# Editing a minibinder for a metaxin protein

The target was the metaxin glutathione S-transferase domain-containing protein from Pleosporales.

Target sequence: MSEVAGKESMFKNYASGVLPFILPASTETSKPPPPVPSAKLQRWAMNNTKEVVEEPGDLRYEAYLSLLDHRIRRAWLYSIYLSSNATSIAEPLYILPTSANPFVRLATASDLRRAAENEILKFSAIIDAEELYRQAEEAFEALETALGEDLWFFGAEKPGLFDASVFSYTHLLMDDSLGNGWTDTRLREALLKRSHLISHRDRIVASHFPFSNPGKSLQ

Starting binder: MASLMSEEEREKMEKMLEKALEKVEKAMEESDDDDDDDDKLEDAIINFLFYLFIYLFRFGPLF

The two are predicted to dock like this:
Amino acid sequence: MSEVAGKESMFKNYASGVLPFILPASTETSKPPPPVPSAKLQRWAMNNTKEVVEEPGDLRYEAYLSLLDHRIRRAWLYSIYLSSNATSIAEPLYILPTSANPFVRLATASDLRRAAENEILKFSAIIDAEELYRQAEEAFEALETALGEDLWFFGAEKPGLFDASVFSYTHLLMDDSLGNGWTDTRLREALLKRSHLISHRDRIVASHFPFSNPGKSLQ
Amino acid sequence: MASLMSEEEREKMEKMLEKALEKVEKAMEESDDDDDDDDKLEDAIINFLFYLFIYLFRFGPLF
């Protein structure tokens, strides 16, 4: 009884804590919305689902998490907010929809750029785009090898938390509705060389988002 | 004013996310009745996380 009530309460509290960040995009304000730390939300989700969803038993699991959290995430932050994609991707996705006020838009853009720079500089003395993309390409190659011929990471019979974490990056990079917006294509190109990661993303789309995928509807 | 992102796309994803959460809530109620329903609960949770992560990455200003 209390164990089941605890699971229900955990998910209702999680949804209540996250849903307000999901719903308010059309509200005009005089202040920019605060940036949302993706690692904080993903880590919160993982920590609050582990009683029901098991983490993989592979001894290398922590190393693969590090590829996502450091190499891929850092290159993603650079690509979205610091490269030419800031104008062609970040602005239409995150800045223009939050406000019609040009001063709020400028402040939001500045806040996101600064947040991305700070995250990258936590573990680097400088921001080196070529090194970031090189490390991300190596990370995609390592993930490609780790998946191998399996349907799901670590030989699982169904997708787990790690599959969802990988998918969050691969789906964004492969979203057809954004395809013409990628003016700095280096991160997307690094992913597109990895046929098994592409198939993994497509498999999730087919099994979990049939006929209703927003990116698919733009074709 | 209308954004470059379709409000219809956002609303569609929000409805799908709400449906995914309803499946988790239903699976939690059924888990009270049967130990074998834990696999269904796990599946519903993973499905909810797929929609949640896509929504946050696509429509949230993440860093």
């Amino acid at each position: 009884m209390s164990e089941v009530a605890g699971k229900e309460s955990m998910f209702k509290n999680y949804a209540s804590g996250v849903l307000p960040f999901i719903l308010p995009a059309s509200t005009e304000t005089s202040k920019p919305p605060p940036p949302v730390p993706s690692a904080k939300l993903q880590r919160w989700a993982m920590n609050n689902t582990k009683e029901v969803v098991e983490e993989p038993g592979d001894l290398r699991y922590e190393a693969y998490l590090s590829l996502l959290d450091h190499r891929i995430r850092r290159a993603w932050l650079y690509s979205i907010y610091l490269s030419s994609n800031a104008t062609s991707i970040a602005e239409p996705l995150y800045i223009l929809p939050t406000s019609a006020n040009p001063f709020v838009r400028l402040a939001t853009a500045s806040d996101l750029r600064r947040a991305a720079e700070n995250e990258i500089l936590k573990f680097s003395a400088i921001i080196d785009a070529e090194e970031l993309y090189r490390q991300a390409e190596e990370a995609f190659e390592a993930l490609e090898t780790a998946l191998g011929e399996d349907l799901w990471f670590f030989g699982a019979e169904k997708p787990g938390l790690f599959d969802a974490s990988v998918f969050s990056y691969t789906h964004l990079l492969m979203d057809d509705s954004l395809g013409n917006g990628w003016t700095d294509t280096r991160l997307r190109e690094a992913l597109l060389k990895r046929s098994h990661l592409i198939s993994h993303r497509d498999r999730i789309v087919a099994s979990h988002f049939p006929f209703s995928n927003p990116g698919k509807s733009l074709q | 004013m209308a954004s470059l992102m379709s409000e219809e796309e956002r609303e569609k994803m929000e409805k799908m996310l709400e449906k995914a959460l309803e499946k988790v809530e239903k699976a939690m109620e059924e888990s009270d009745d049967d130990d074998d329903d834990d696999d269904k609960l796990e599946d519903a949770i993973i499905n909810f996380l797929f929609y949640l992560f896509i929504y946050l990455f696509r429509f949230g200003p993440l860093f």

All structures and outcomes here were computed by a prediction model, and none was confirmed by experiment.

## E9Q

Editing the binder's E9 to glutamine left predicted binding about the same. In the first helix, the glutamate had rested against target P214, whereas the glutamine only grazed target L218. Neither that contact nor the negative charge seemed to matter much, and the starting design stayed in place.

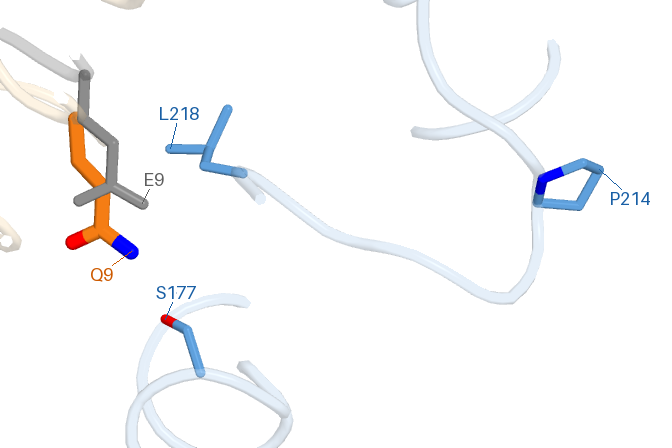
E9Q, with the old side chain in gray, the new one in orange, and target S177, P214 and L218 in blue. Each close-up shows one of several predicted models, with close polar atoms joined by dashes; the description keeps to bonds found in a majority of the models.

## R10L and E42A

With R10L and E42A together, computed binding hardly moved, and neither edit was kept. Binder R10 had brushed target I22, and the leucine found no lasting partner. In the binder's second helix, E42 had touched target V53 and formed a salt bridge with target K158. Alanine gave up the bridge but lay against target V52 and V53 in a shifted pose. The bridge may have been dispensable, although the edits could have offset each other.

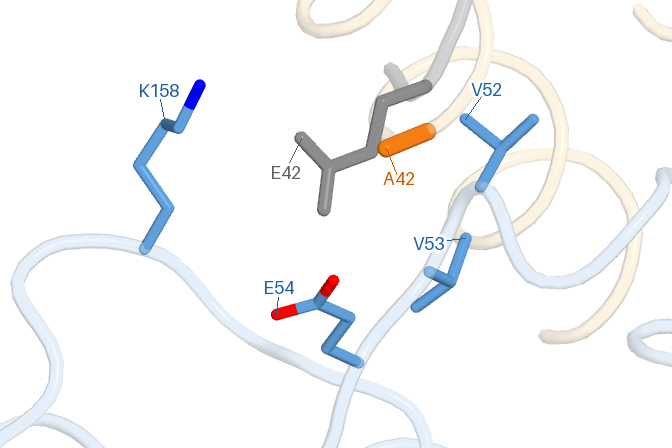
E42A, shown with target V52, V53, E54 and K158.

## R58T

The R58T variant underperformed the starting design in silico and was dropped. Near the end of the binder's second helix, arginine had reached target L93 and L178 and formed a salt bridge with target D175. The short, neutral threonine barely reached L93. The pose also moved, and binder Y55 lost its hold on target I22. This suggested that position 58 benefited from length, positive charge or both.

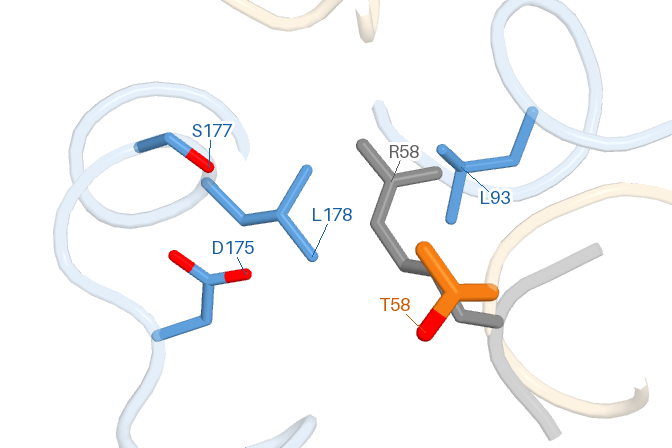
R58T, shown with target L93, D175, S177 and L178.

## I46L

Predicted binding was weaker with I46L, so isoleucine stayed. From the binder's second helix, I46 had covered target V53, P159, G160 and L161, while leucine retained only V53 and G160. The side chains are equal in size and similarly oily, but isoleucine branches closer to the backbone. That shape probably fitted this patch better.

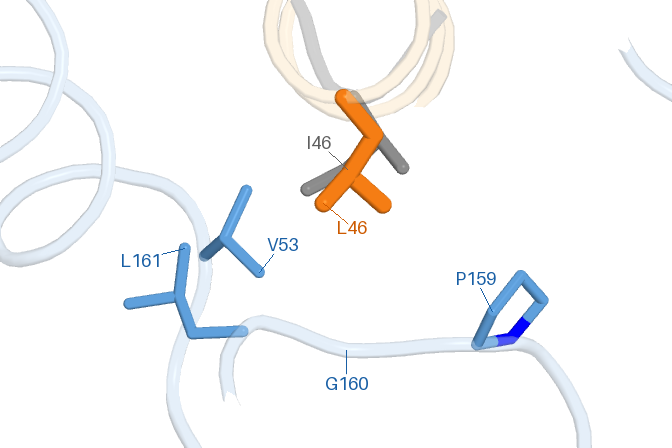
I46L beside target V53, P159, G160 and L161.

## F48L

F48L made little difference to computed binding and was not carried forward. Neither side chain at this second-helix position held a consistent contact with the target. The binder shifted, with its F57 gaining target L172 and its I46 losing target V53, among other changes that may have balanced out.

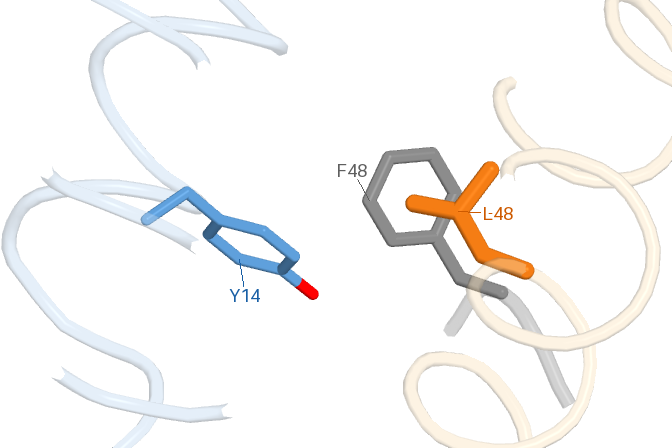
F48L, shown with target Y14.

## M28A

The M28A variant was predicted to bind more tightly and became the best design so far. In the binder's first helix, methionine had leaned on target E8 and F11, whereas alanine only skimmed target V4. Contacts were lost elsewhere too, so they did not explain the gain. Alanine favors helices and has no flexible side chain to immobilize, which may have helped.

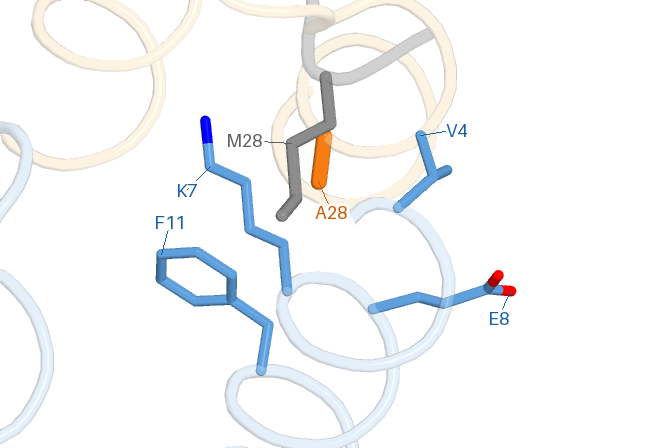
M28A, shown with target V4, K7, E8 and F11.

## I54V

Adding I54V to the M28A design sent computed binding up, making this the best design so far. Valine, in the binder's second helix, met the same target residues as isoleucine had: F167, H171 and F209. The contacts therefore offered no clear reason. Perhaps this aromatic pocket was snug and more easily housed a side chain with the same branching and one carbon fewer.

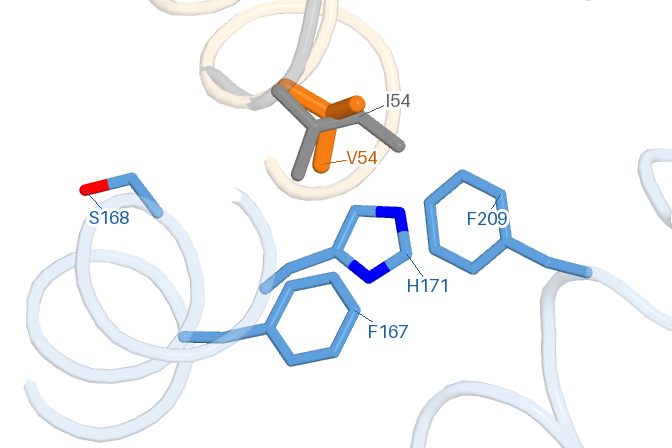
I54V among target F167, S168, H171 and F209.

## F53L

With F53L, predicted binding was far weaker than for the best design so far, and the edit was discarded. The phenylalanine, in the binder's second helix, had sat against target L41, A164 and S165, but leucine reached only A164. The binder moved, and its P61 lost a backbone hydrogen bond to target V36. Small residues such as alanine and serine leave room for a broad ring, and leucine probably could not fill that space.

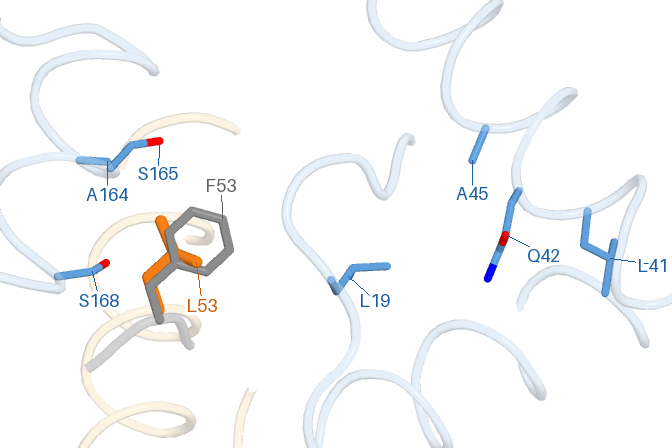
F53L, with target residues including L41, A164, S165 and S168.

## L52Y

Computed binding went down with L52Y, so leucine was retained. Binder L52, also in the second helix, had nestled among target V18, I22 and W44. In the altered pose, tyrosine made just a glancing contact with target L23. Its larger ring and polar hydroxyl likely suited that hydrophobic cluster less well.

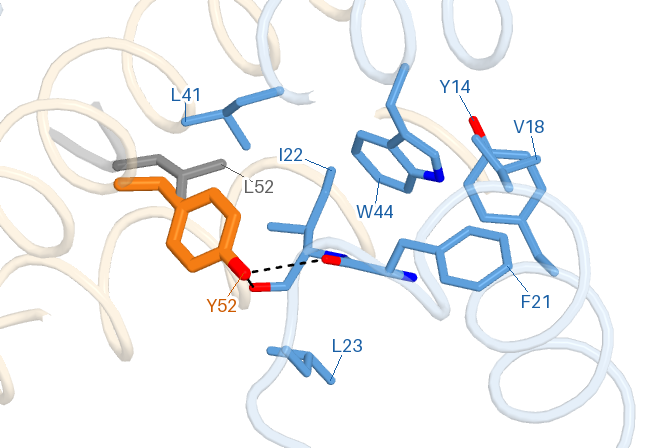
L52Y, with target residues including V18, I22, L23 and W44.

## R58K

R58K performed about as well in silico as the best design so far, which kept its arginine. Lysine preserved the salt bridge to target D175 and the hydrogen bond to target S177, though not the contact with target L178. Set beside R58T, this suggested that either long, positive side chain could serve where a short, neutral one fell behind.

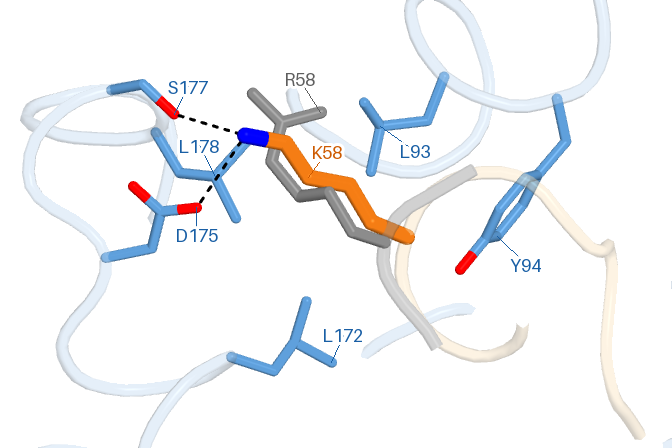
R58K, with target residues including D175, S177 and L178.

## V24A and F59Y

The variant combining V24A and F59Y was predicted to bind more weakly and was set aside. Binder position 24, in the first helix, had no stable target contact before or after. At the end of the second helix, F59 had lightly touched target L93 and Y94, and tyrosine brushed only Y94. As the pose changed, binder F53 lost target L41 and S165. That disturbance may have been the cost, but it could not be assigned to either edit.

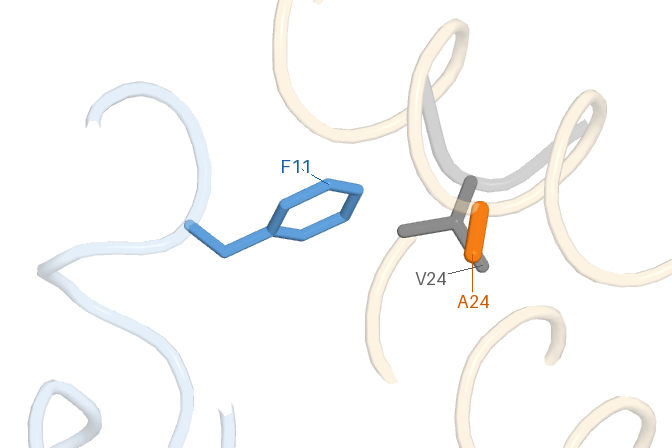
V24A, shown with target F11.

## F50W

F50W drove computed binding sharply down and was rejected. In the middle of the binder's second helix, F50 had occupied a pocket lined by target P159, A164, F167, I204, H208 and F209. With tryptophan, the binder could not be placed reliably, so there were no new contacts to interpret. Most likely phenylalanine already filled the pocket and the larger ring system did not fit.

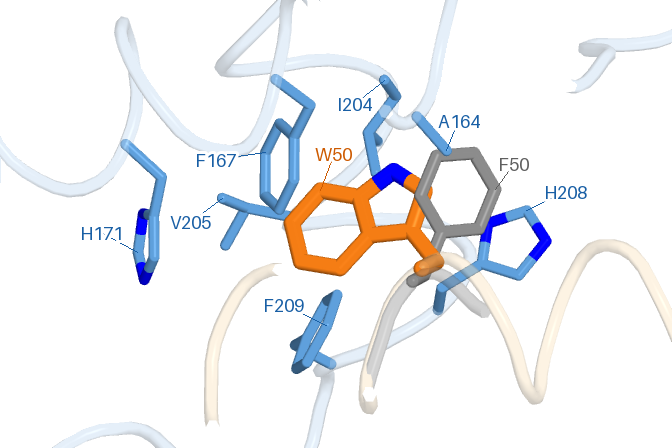
F50W laid onto the earlier design's pose, with target residues including A164, F167, I204, H208 and F209.

## F48Y and G60Y

Predicted binding was essentially unchanged by F48Y and G60Y, and neither was adopted. Binder position 48 lay against target Y14 with either ring. In the binder's tail loop, G60 had grazed target Y94, and the new tyrosine settled against target P33.

Binder R58 lost its bonds to target D175 and S177, while binder I46, P61 and F63 picked up contacts. Gains may have cancelled losses, or those polar bonds may have mattered less than the length of the side chain at 58.

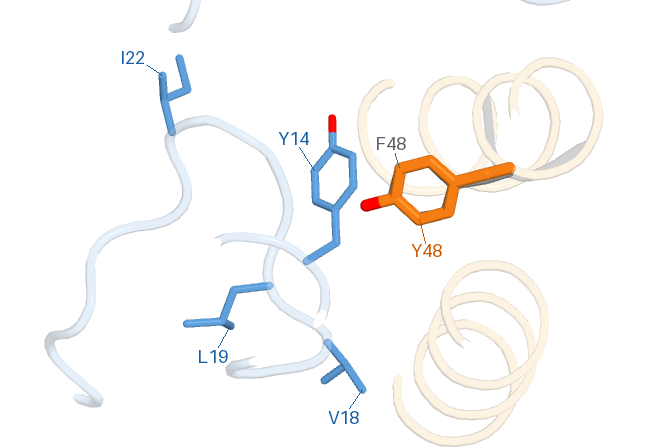
F48Y, shown with target Y14, V18, L19 and I22.

## E42Y and F57K

Together, E42Y and F57K outperformed the best design so far in silico, and both were carried forward. Binder E42 had by now been touching only target V53. Tyrosine kept that contact, lay against target K158 and hydrogen-bonded to the backbone of target P159, a role suited to a ring with a polar tip.

Farther along the same helix, K57 retained the phenylalanine's contacts with target W76, S168 and Y169 and its backbone hydrogen bond to target Y94, and added target L172. Lysine's long carbon chain can make hydrophobic contacts, and its charge can interact favorably with aromatic rings.

The pose shifted too: binder N47 gained a hydrogen bond to target H208, while binder L41 and I45 lost contacts. Either edit, or both, could have produced the improvement.

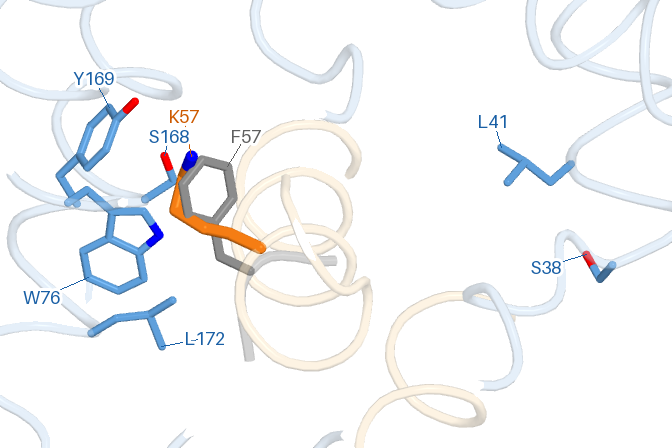
F57K, with target residues including W76, S168, Y169 and L172.

## F59L and L62Y

Computed binding fell when F59L and L62Y were added, so both were dropped. Binder position 59 remained in only faint contact with target Y94. In the tail loop, L62 had tucked against target Y81, L112, A115 and A116. Tyrosine lay against target S38 instead, keeping the backbone hydrogen bond to target Y81 but losing the one to target R73 as the binder moved. Leaving that hydrophobic pocket was a plausible cause, though neither edit was tested alone.

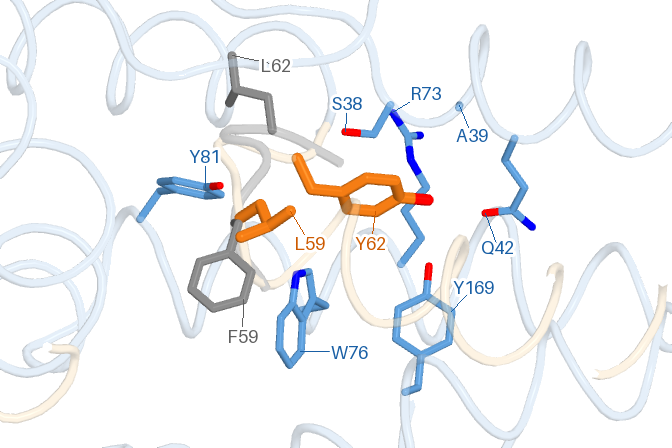
L62Y and F59L, with target residues including S38, R73, W76 and Y81.

## M28A, E42Y, I54V and F57K together

The best design overall carried M28A, E42Y, I54V and F57K. It was predicted to bind far more tightly than the starting design, with a confidently modelled interface.

Final sequence: MASLMSEEEREKMEKMLEKALEKVEKAAEESDDDDDDDDKLYDAIINFLFYLFVYLKRFGPLF

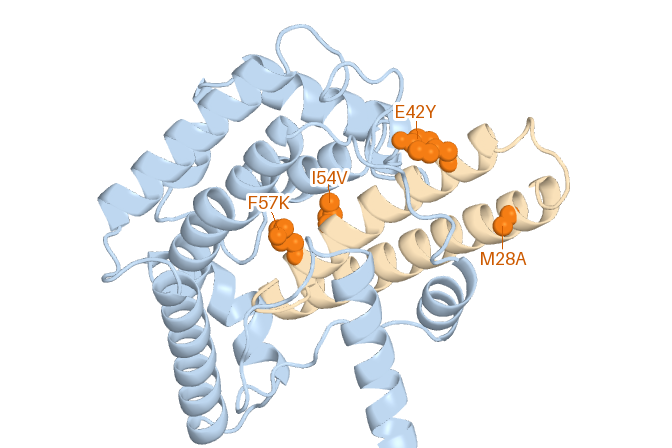
The whole final complex, with the target in pale blue, the binder in pale orange and the side chains that differ from the start as orange spheres.

## What this target wants from a binder

The predictions favored an interface carried by the binder's second helix and tail, with closely fitted hydrophobic side chains at its center. They preferred phenylalanine at 50, in the pocket around target F167, I204 and F209, and again at 53, over target A164 and S165. Isoleucine suited 46, valine suited 54 and leucine suited 52. Leucine also appeared to suit 62, on the evidence of a paired edit.

Around that core, the predictions favored alanine at binder position 28, and tyrosine at 42 together with lysine at 57. Arginine or lysine served at 58, although the final design lacked the salt bridge to target D175.

The binder edits to avoid were above all tryptophan at 50 and leucine at 53, followed by leucine at 46, tyrosine at 52 and threonine at 58. Both paired variants that replaced F59 also had weaker predicted binding, though its own role was never isolated. Across the core, computed binding seemed to depend more on matching each pocket's shape than on adding bulk.